# Recognition of a bacterial nucleotidyl transferase domain by a helical minibinder

The target is a bacterial protein containing a polymerase nucleotidyl transferase domain.

Target sequence: MSSVLQRRKAQQAELIALGRQFAERAKAALGAVTVWVYGSVARGDFNVWSDVDVLLVAARLPEDPLERFRLLIHLAPPGVEPKGYTEAEFRRFLQQRKAQVLAMLRPRILLVDDLHLEAQLSKAMDARP

The binder is a 65-residue miniprotein with two helices.

Starting design: MKKSSRDAEREALLAQIRIQRKRIRKIEEELENSDGNDDEAYELAFQLYKRMRKLRELEEKLKRI

Here is the predicted structure of the unmutated complex.
């Protein structure tokens, strides 16, 4: 077995664990949430400079972009780059099949799904030939 | 004449700083041209804050070498 492949899997697992730590903090602070890892960590093509990209969905978040960013960064361990949508925003994006959102989450790693959004996202992914 | 390892690291940091500044300028231009689509404004603001944070980190690292 290649030692490079084992090292890459171990590194990915460590990065995913940071995302899970964010998800735990987000759930404690915000209640029911859905959180995915996306980006290079989900794809497996990360490097030593890569942050762990996480997408959070929650029922309520600040509307102001700077306040939302500050809230999410406060919950993030070092190396995690959080992005957040409200549940209403995310469901709208799926209904509209917004290509940027669907592409961002292909591939993705589900960390927690209190809002039951994974099935709806998967359905939107399958409806695009 | 070959450059030292520290000179090569400095050049790489300067290149990264230039890339981030160019990206920030493009985002600022896109924000000026935005017609108030709240979803688009949020995406641009997120990218701007992310790039500004990265630029600050690179500049601090450059001061140390």
């Amino acid at each position: 077995m290649s030692s490079v492949l084992q090292r890459r899997k171990a590194q990915q697992a460590e990065l995913i664990a940071l995302g899970r730590q964010f998800a735990e903090r987000a759930k404690a602070a915000l209640g029911a949430v859905t959180v995915w890892v996306y980006g290079s960590v989900a794809r497996g093509d990360f490097n030593v400079w890569s942050d762990v990209d996480v997408l959070l969905v929650a029922a309520r978040l600040p509307e102001d972009p700077l306040e939302r960013f500050r809230l999410l960064i406060h919950l993030a361990p070092p190396g995690v780059e959080p992005k957040g949508y409200t549940e209403a925003e995310f469901r709208r994006f799926l209904q509209q099949r917004k290509a940027q959102v669907l592409a961002m989450l292909r591939p993705r790693i589900l960390l927690v799904d209190d809002l039951h959004l994974e099935a709806q996202l998967s359905k939107a992914m399958d409806a695009r030939p | 004449m070959k450059k030292s390892s520290r000179d090569a690291e400095r050049e790489a940091l300067l290149a990264q700083i230039r890339i981030q500044r160019k990206r920030i300028r493009k985002i600022e231009e896109e924000l000026e041209n935005s017609d108030g689509n709240d979803d688009e404004a949020y995406e641009l603001a997120f990218q701007l804050y992310k790039r500004m944070r990265k630029l600050r980190e690179l500049e601090e690292k450059l001061k140390r070498i």

The site spans several structural elements of the target. Helices contribute P65, L66, F69, I73 and F93, along with the polar R68, R92 and Q100. Strands supply D53 and the stretch from V80 to Y85, and loops supply W49, D51 and K98.

Every structure and binding effect described here is a computational prediction, with no experiment behind it. Each variant is made from the baseline, the best design up to that point, and compared with it. The first baseline is the starting design, which has no well-defined position on the target.

## 1. E43S

Introduce E43S and the prediction is a decline in binding. The edit replaces an acid on the binder's second helix with a short, neutral side chain. Neither design settles reliably on the target, so there are no contacts to explain the difference. E43 stays.

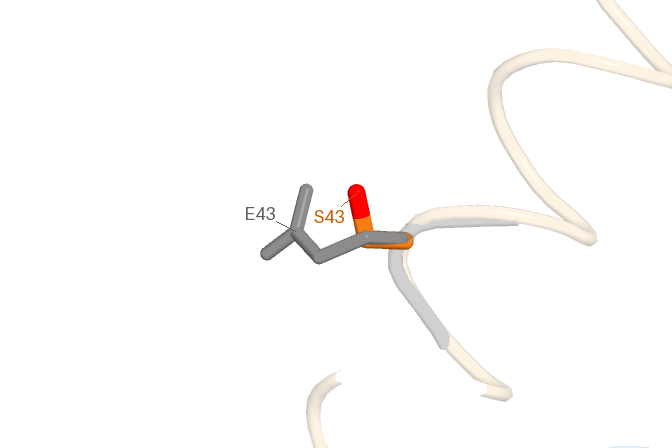
E43S, with the old binder laid onto the new pose, the old side chain gray and the new one orange; target residues, blue in the close-ups, are too distant to appear here. These views use one predicted model apiece and draw its polar contacts as dashes; only those that persist from model to model count as bonds in the text.

## 2. F46L

The F46L variant looks, in the model, like a worse binder than the baseline. Leucine keeps this second-helix position hydrophobic but gives up the broad face of an aromatic ring. With the placement uncertain before and after, the decline cannot be traced to a contact. F46 stays.

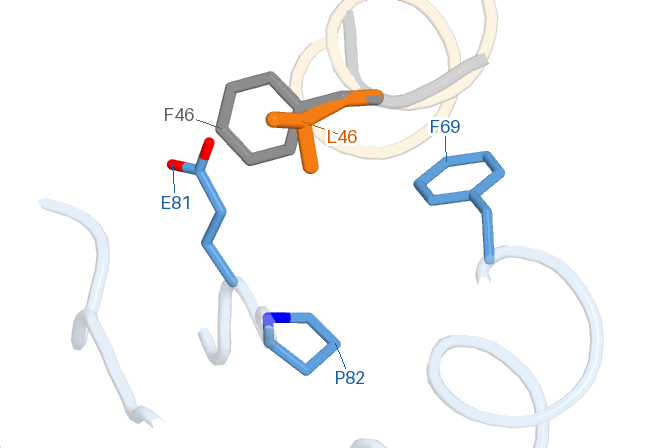
F46L, with the old binder laid onto the new pose, beside target F69, E81 and P82.

## 3. K61M

K61M is predicted to be a weaker binder of the target. It removes a positive charge near the end of the second helix while keeping a long, flexible side chain. Again no dependable complex emerges to offer an explanation, and the starting design remains the baseline.

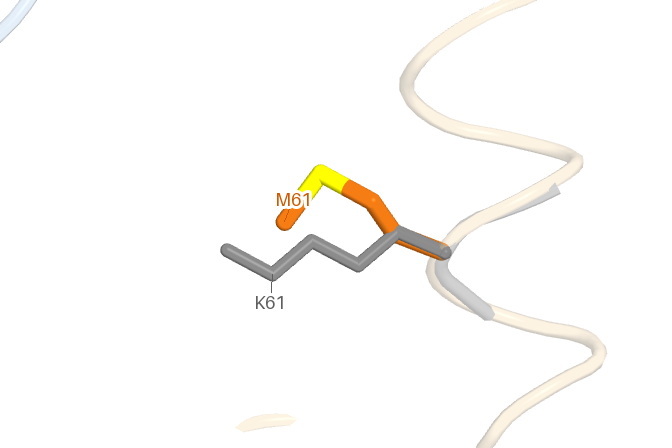
K61M, with the old binder laid onto the new pose and no target residue near enough to draw.

## 4. E9L and L58F

The variant carrying E9L and L58F is computed to bind more tightly than the baseline. The binder now takes a defined position, with both new residues near the target's loop tryptophan, W49. F58, on the second helix, rests against it, while L9, on the first, only grazes it.

An exposed indole offers a large nonpolar face, and a phenyl ring is well suited to covering it. Replacing a nearby acid with leucine may also help, and neither edit is tested alone. Both enter the baseline.

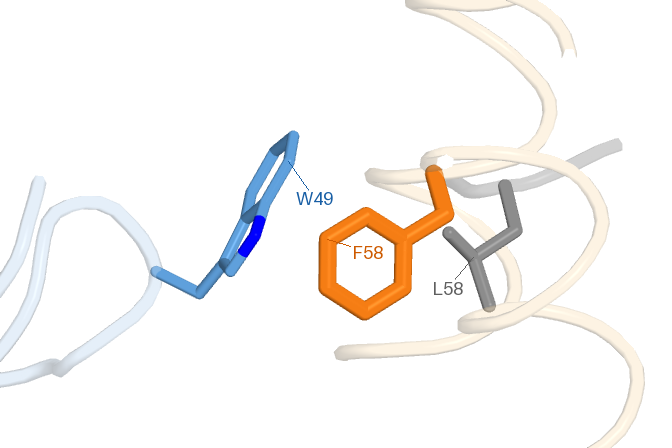
L58F beside target W49.

## 5. K50M

With K50M included, the binder is expected to underperform the baseline by a wide margin. Binder K50, in the middle of the second helix, forms a salt bridge with target D53 and lies against target E81. With methionine there, the complex loses its definition. Methionine has similar reach but no charge, which suggests that this acidic patch needs a positive partner. K50 is retained.

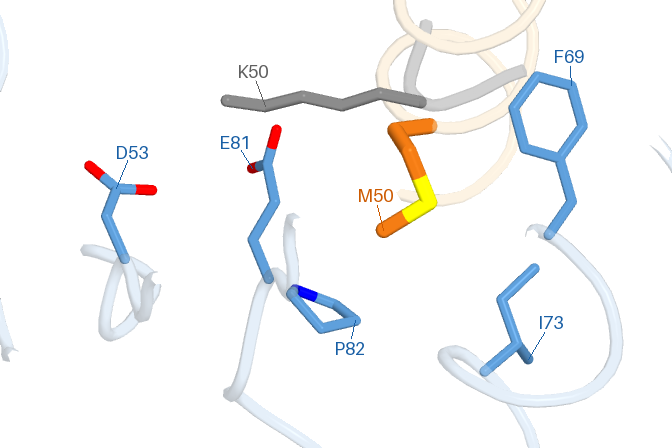
K50M among target D53, F69, I73, E81 and P82.

## 6. F46L and K50M

The variant combining F46L and K50M is predicted to show much weaker binding than the baseline. Binder F46 normally nestles against target F69, P82 and K83, where its ring can cover aromatic and aliphatic surface. With that ring and the K50 charge both gone, no reliable placement remains. K50M alone is enough to cause this, so the variant says little about leucine at 46. Both edits are dropped.

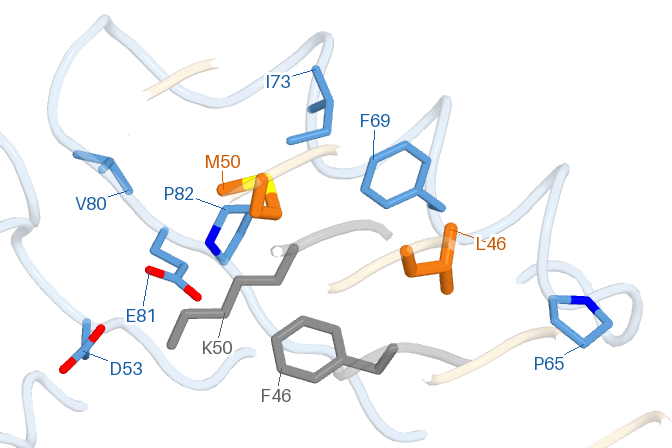
K50M and F46L with target D53, P65, F69, I73, V80, E81 and P82.

## 7. D39G and K50Q

Introduce D39G with K50Q and the computed result is a steep decline in binding. Binder D39, early in the second helix, pairs with target R92 and leans on F93. Glycine removes that side chain and tends to loosen a helix. Glutamine at 50 is polar but cannot form a salt bridge with target D53.

The binder's position becomes uncertain. This fits a need for charge at 50, although the two edits cannot be separated. Neither is kept.

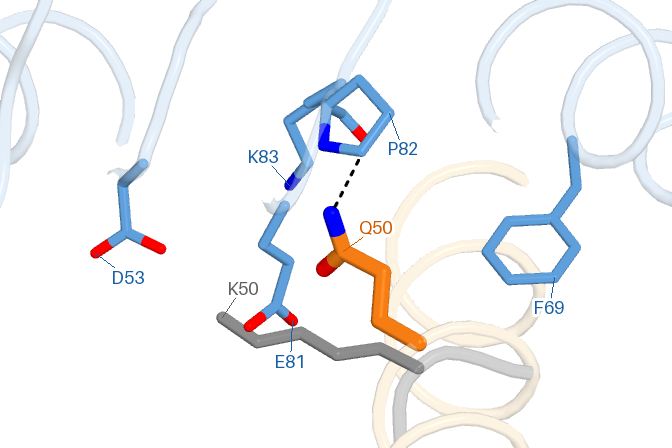
K50Q near target D53, F69, E81, P82 and K83.

## 8. L13T

The L13T variant is modelled as a far worse binder than the baseline. L13, on the binder's first helix, presses against target W49, and with threonine the complex is no longer well defined. Threonine is shorter, more polar and less favorable in a helix, so it probably provides poor cover for the indole. L13 stays.

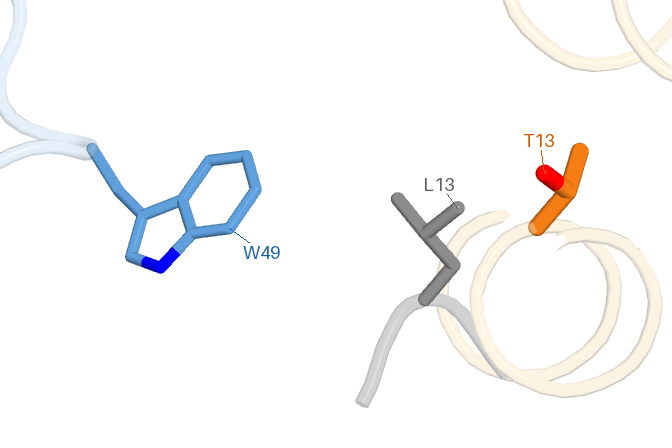
L13T beside target W49.

## 9. A45P and K54M

The A45P and K54M double variant is predicted to be a much weaker binder of the target. In the baseline, binder A45 just brushes target P65, and binder K54 forms a salt bridge with target D51. The variant has no dependable placement.

Proline lacks the amide hydrogen needed for helical hydrogen bonding and may distort the second helix, while methionine removes a charge pair. Either could account for the loss, and both are discarded.

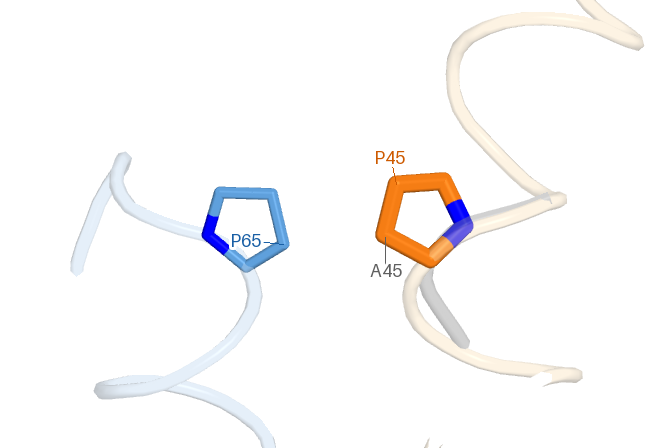
A45P near target P65, with the variant laid onto the earlier design's pose.

## 10. E57R

The E57R variant is computed to bind the target more tightly than the baseline does. Binder E57, late in the second helix, holds a negative charge close to target D51. Arginine turns that like-charge encounter into a salt bridge, and binder R53 also gains a hydrogen bond to the backbone of target V80. Exchanging repulsion for attraction is the likeliest source of the gain. E57R joins the baseline.

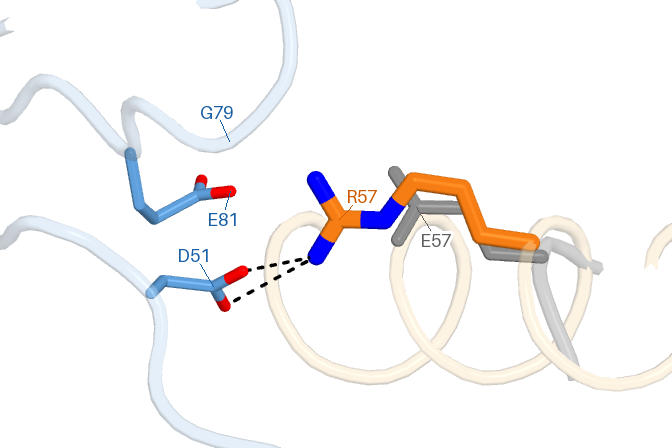
E57R with target D51, G79 and E81.

## 11. S5E

With S5E included, the binder is expected to track the baseline closely. Position 5 lies at the start of the first helix, and neither serine nor glutamate makes a lasting contact with the target. An added charge away from the interface appears to matter little. The edit is not carried forward.

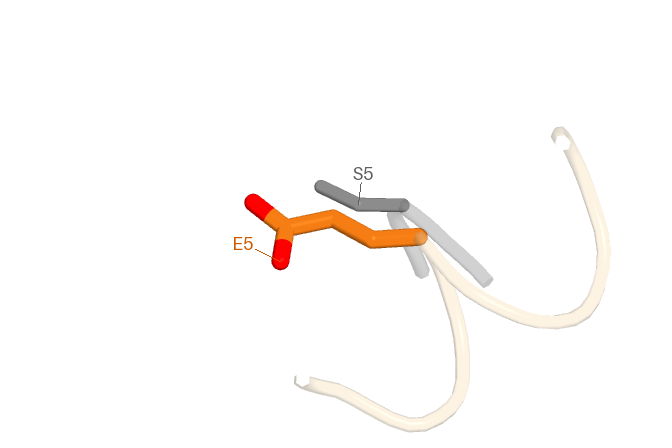
S5E, with no target residue close enough to be drawn.

## 12. A45K

The A45K variant is predicted to show stronger binding than the baseline. Binder A45 by now sits against target P65, and lysine keeps that contact. Elsewhere, the hydrogen bond from binder R53 to the target's V80 backbone disappears.

The contacts do not clearly explain the improvement. Lysine's methylene chain may cover more of the proline ring, or its charge may suit a site rich in acids. A45K enters the baseline.

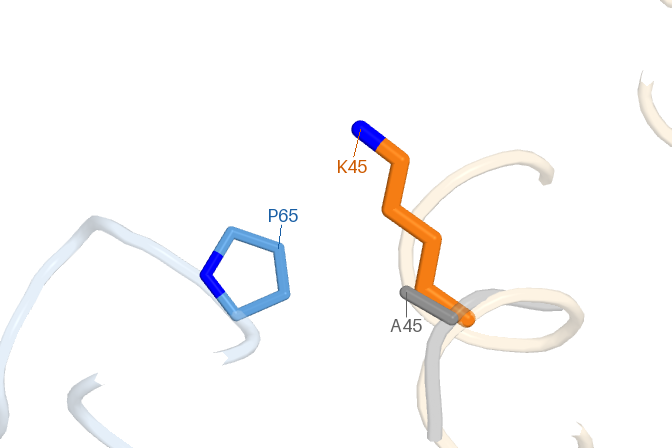
A45K beside target P65.

## 13. E43S

Introduce E43S into the present baseline and predicted binding falls sharply. Unlike in the first variant, the glutamate's role is now visible. Binder E43 forms a salt bridge with target K83, hydrogen-bonds to Y85, and lies against Y85 and Q100. Serine has neither the charge nor the reach to do the same, which probably explains why the binder loses its defined position. E43 is retained.

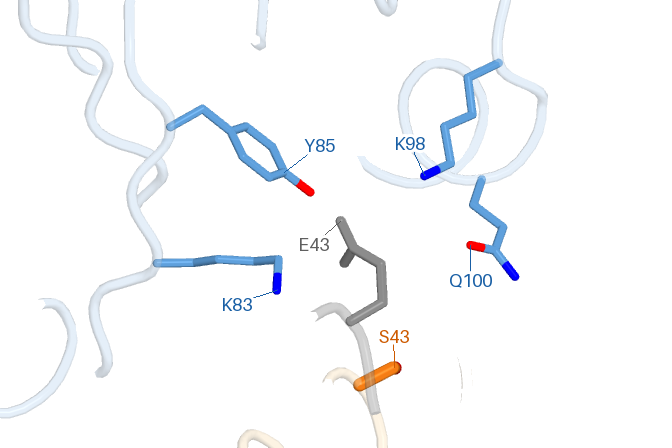
E43S among target K83, Y85, K98 and Q100.

## 14. E43S and R53F

The variant with E43S and R53F looks, by computation, like a much worse binder than the baseline. Binder R53, on the second helix, lays its chain against target F69 and I73 and pairs its charged tip with E81. Phenylalanine could in principle supply the nonpolar contact, but not the salt bridge.

No reliable complex forms. Since E43S alone has that effect, one can conclude only that R53F fails to rescue it. Both edits are set aside.

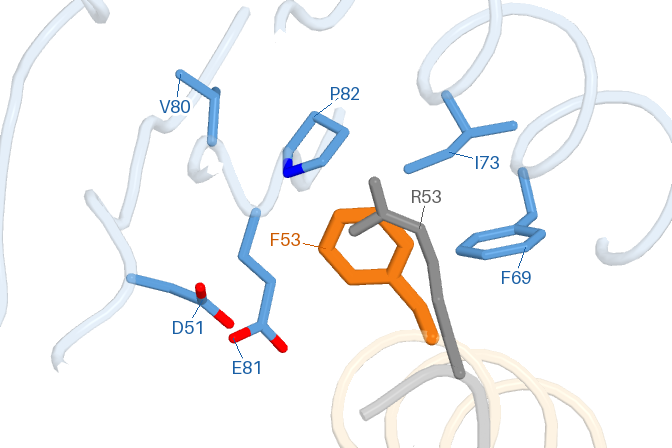
R53F with target D51, F69, I73, V80, E81 and P82.

## 15. L13I

L13I is predicted to be about as effective a binder as the baseline. Isoleucine meets target W49 only lightly. Binder A12 also loses its contact with W49, and binder K54 its salt bridge with target D51, apparently at little cost.

Isoleucine and threonine both branch at the beta carbon, so their different outcomes point to nonpolar bulk as the requirement here, although they are tested on different baselines. L13 stays.

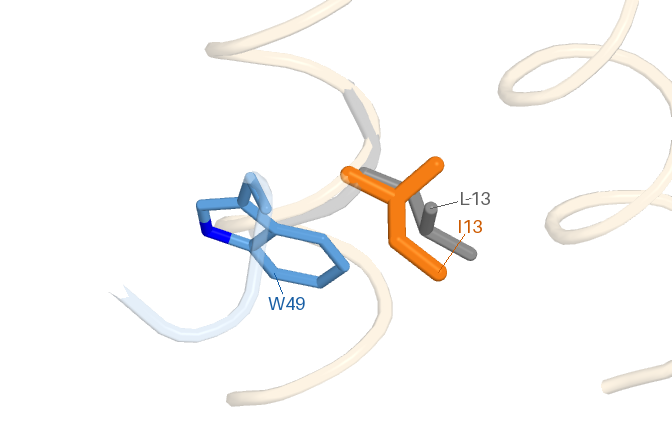
L13I beside target W49.

## 16. R53E

The R53E variant is computed to bind far less tightly than the baseline. Glutamate still touches target F69 but loses I73 and the salt bridge with E81, and the binder shifts. Binder Y42 leaves target Y85 and the G84 backbone to hydrogen-bond with R68 and the backbone of E63, while binder E43 loses contact with target Q100.

Placing an acid by target E81 plausibly drives this rearrangement, and the new contacts evidently do not compensate. R53 is retained.

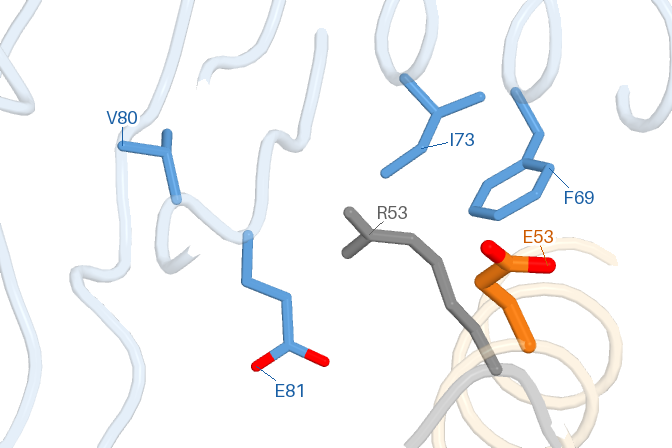
R53E with target F69, I73, V80 and E81.

## 17. Y49Q

With Y49Q included, the binder is expected to fall well short of the baseline. Binder Y49, on the second helix, spreads across the target's hydrophobic patch of P65, L66 and F69. Glutamine keeps only F69, and binder E43 no longer rests against target Y85.

New salt bridges appear, from binder D39 to target K98 and from binder R57 to target E81. Even so, extra charge pairs seem a poor substitute for a ring covering nonpolar surface. Y49 stays.

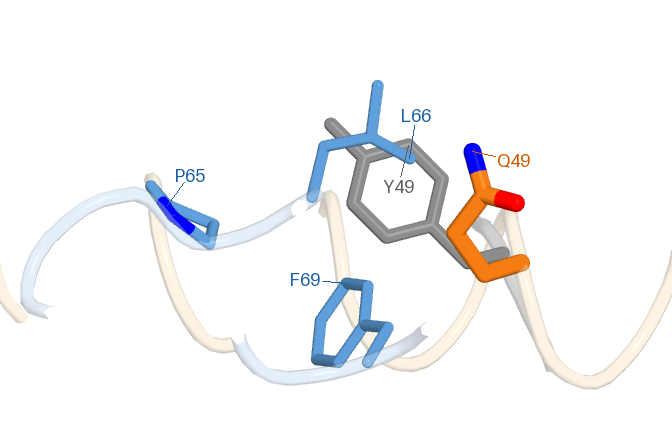
Y49Q with target P65, L66 and F69.

## 18. Q16V

The Q16V variant is predicted to show much weaker binding than the baseline. Binder Q16, a turn beyond L13 on the first helix, lies against target W49. Valine hardly reaches it, and binder K54 loses its hydrogen bond to the W49 backbone. Valine is more hydrophobic but shorter and less favorable in a helix, so reach and shape appear to count for more than hydrophobicity here. Q16 is retained.

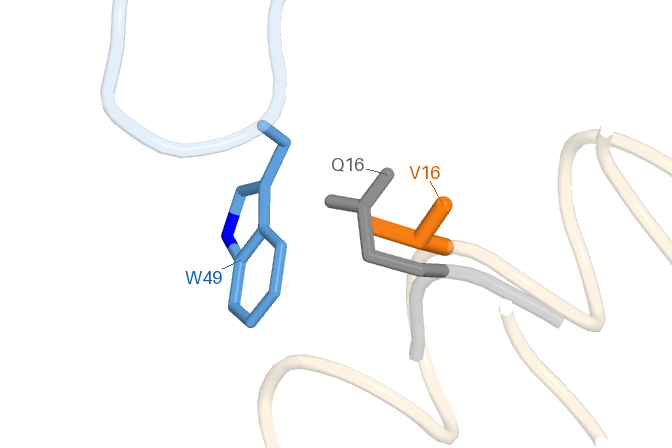
Q16V beside target W49.

## The best design and the target's preferences

The best design is variant 12, which carries E9L, A45K, E57R and L58F. It has a confidently modelled interface and is predicted to bind far better than the starting design.

Final design: MKKSSRDALREALLAQIRIQRKRIRKIEEELENSDGNDDEAYELKFQLYKRMRKLRRFEEKLKRI

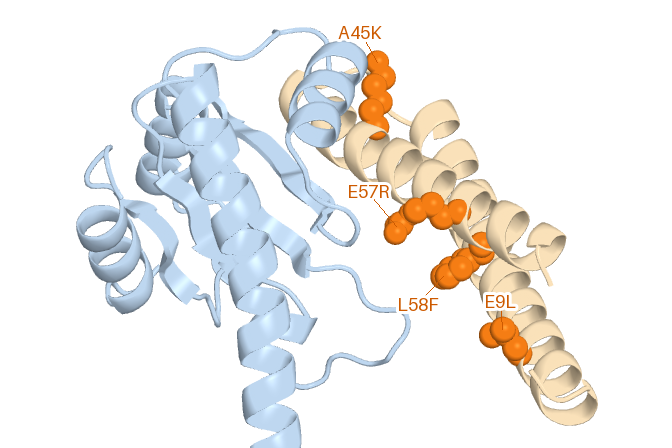
The whole final complex, with the target pale blue, the binder pale orange and the side chains that differ from the start shown as orange spheres.

The predictions favor a binder whose second helix carries most of the interface, with both helices closing around target W49. That tryptophan is covered by binder A12, L13, Q16 and F58, and seems to need a sizeable nonpolar residue at 13 and a long side chain at 16. Binder Y49 and F46 lay aromatic rings on the surface around target F69, while Y42 and K45 rest against target P65. The evidence for a ring is clearest at 49.

The favored charges follow those of the target. Binder K50, R53, K54 and R57 face the acidic cluster of target D51, D53 and E81, with single edits supporting positive charge at 50, 53 and 57. Earlier on the same helix the pattern reverses: binder E43 pairs with target K83, and binder D39, never edited alone, with target R92.

The predictions argue against acids facing the acidic cluster, a neutral residue at binder position 50, a short one at 43, threonine or valine at 13 and 16 respectively, and loss of the ring at 49. Proline or glycine in the second helix also warrants caution, though each appears only alongside another edit.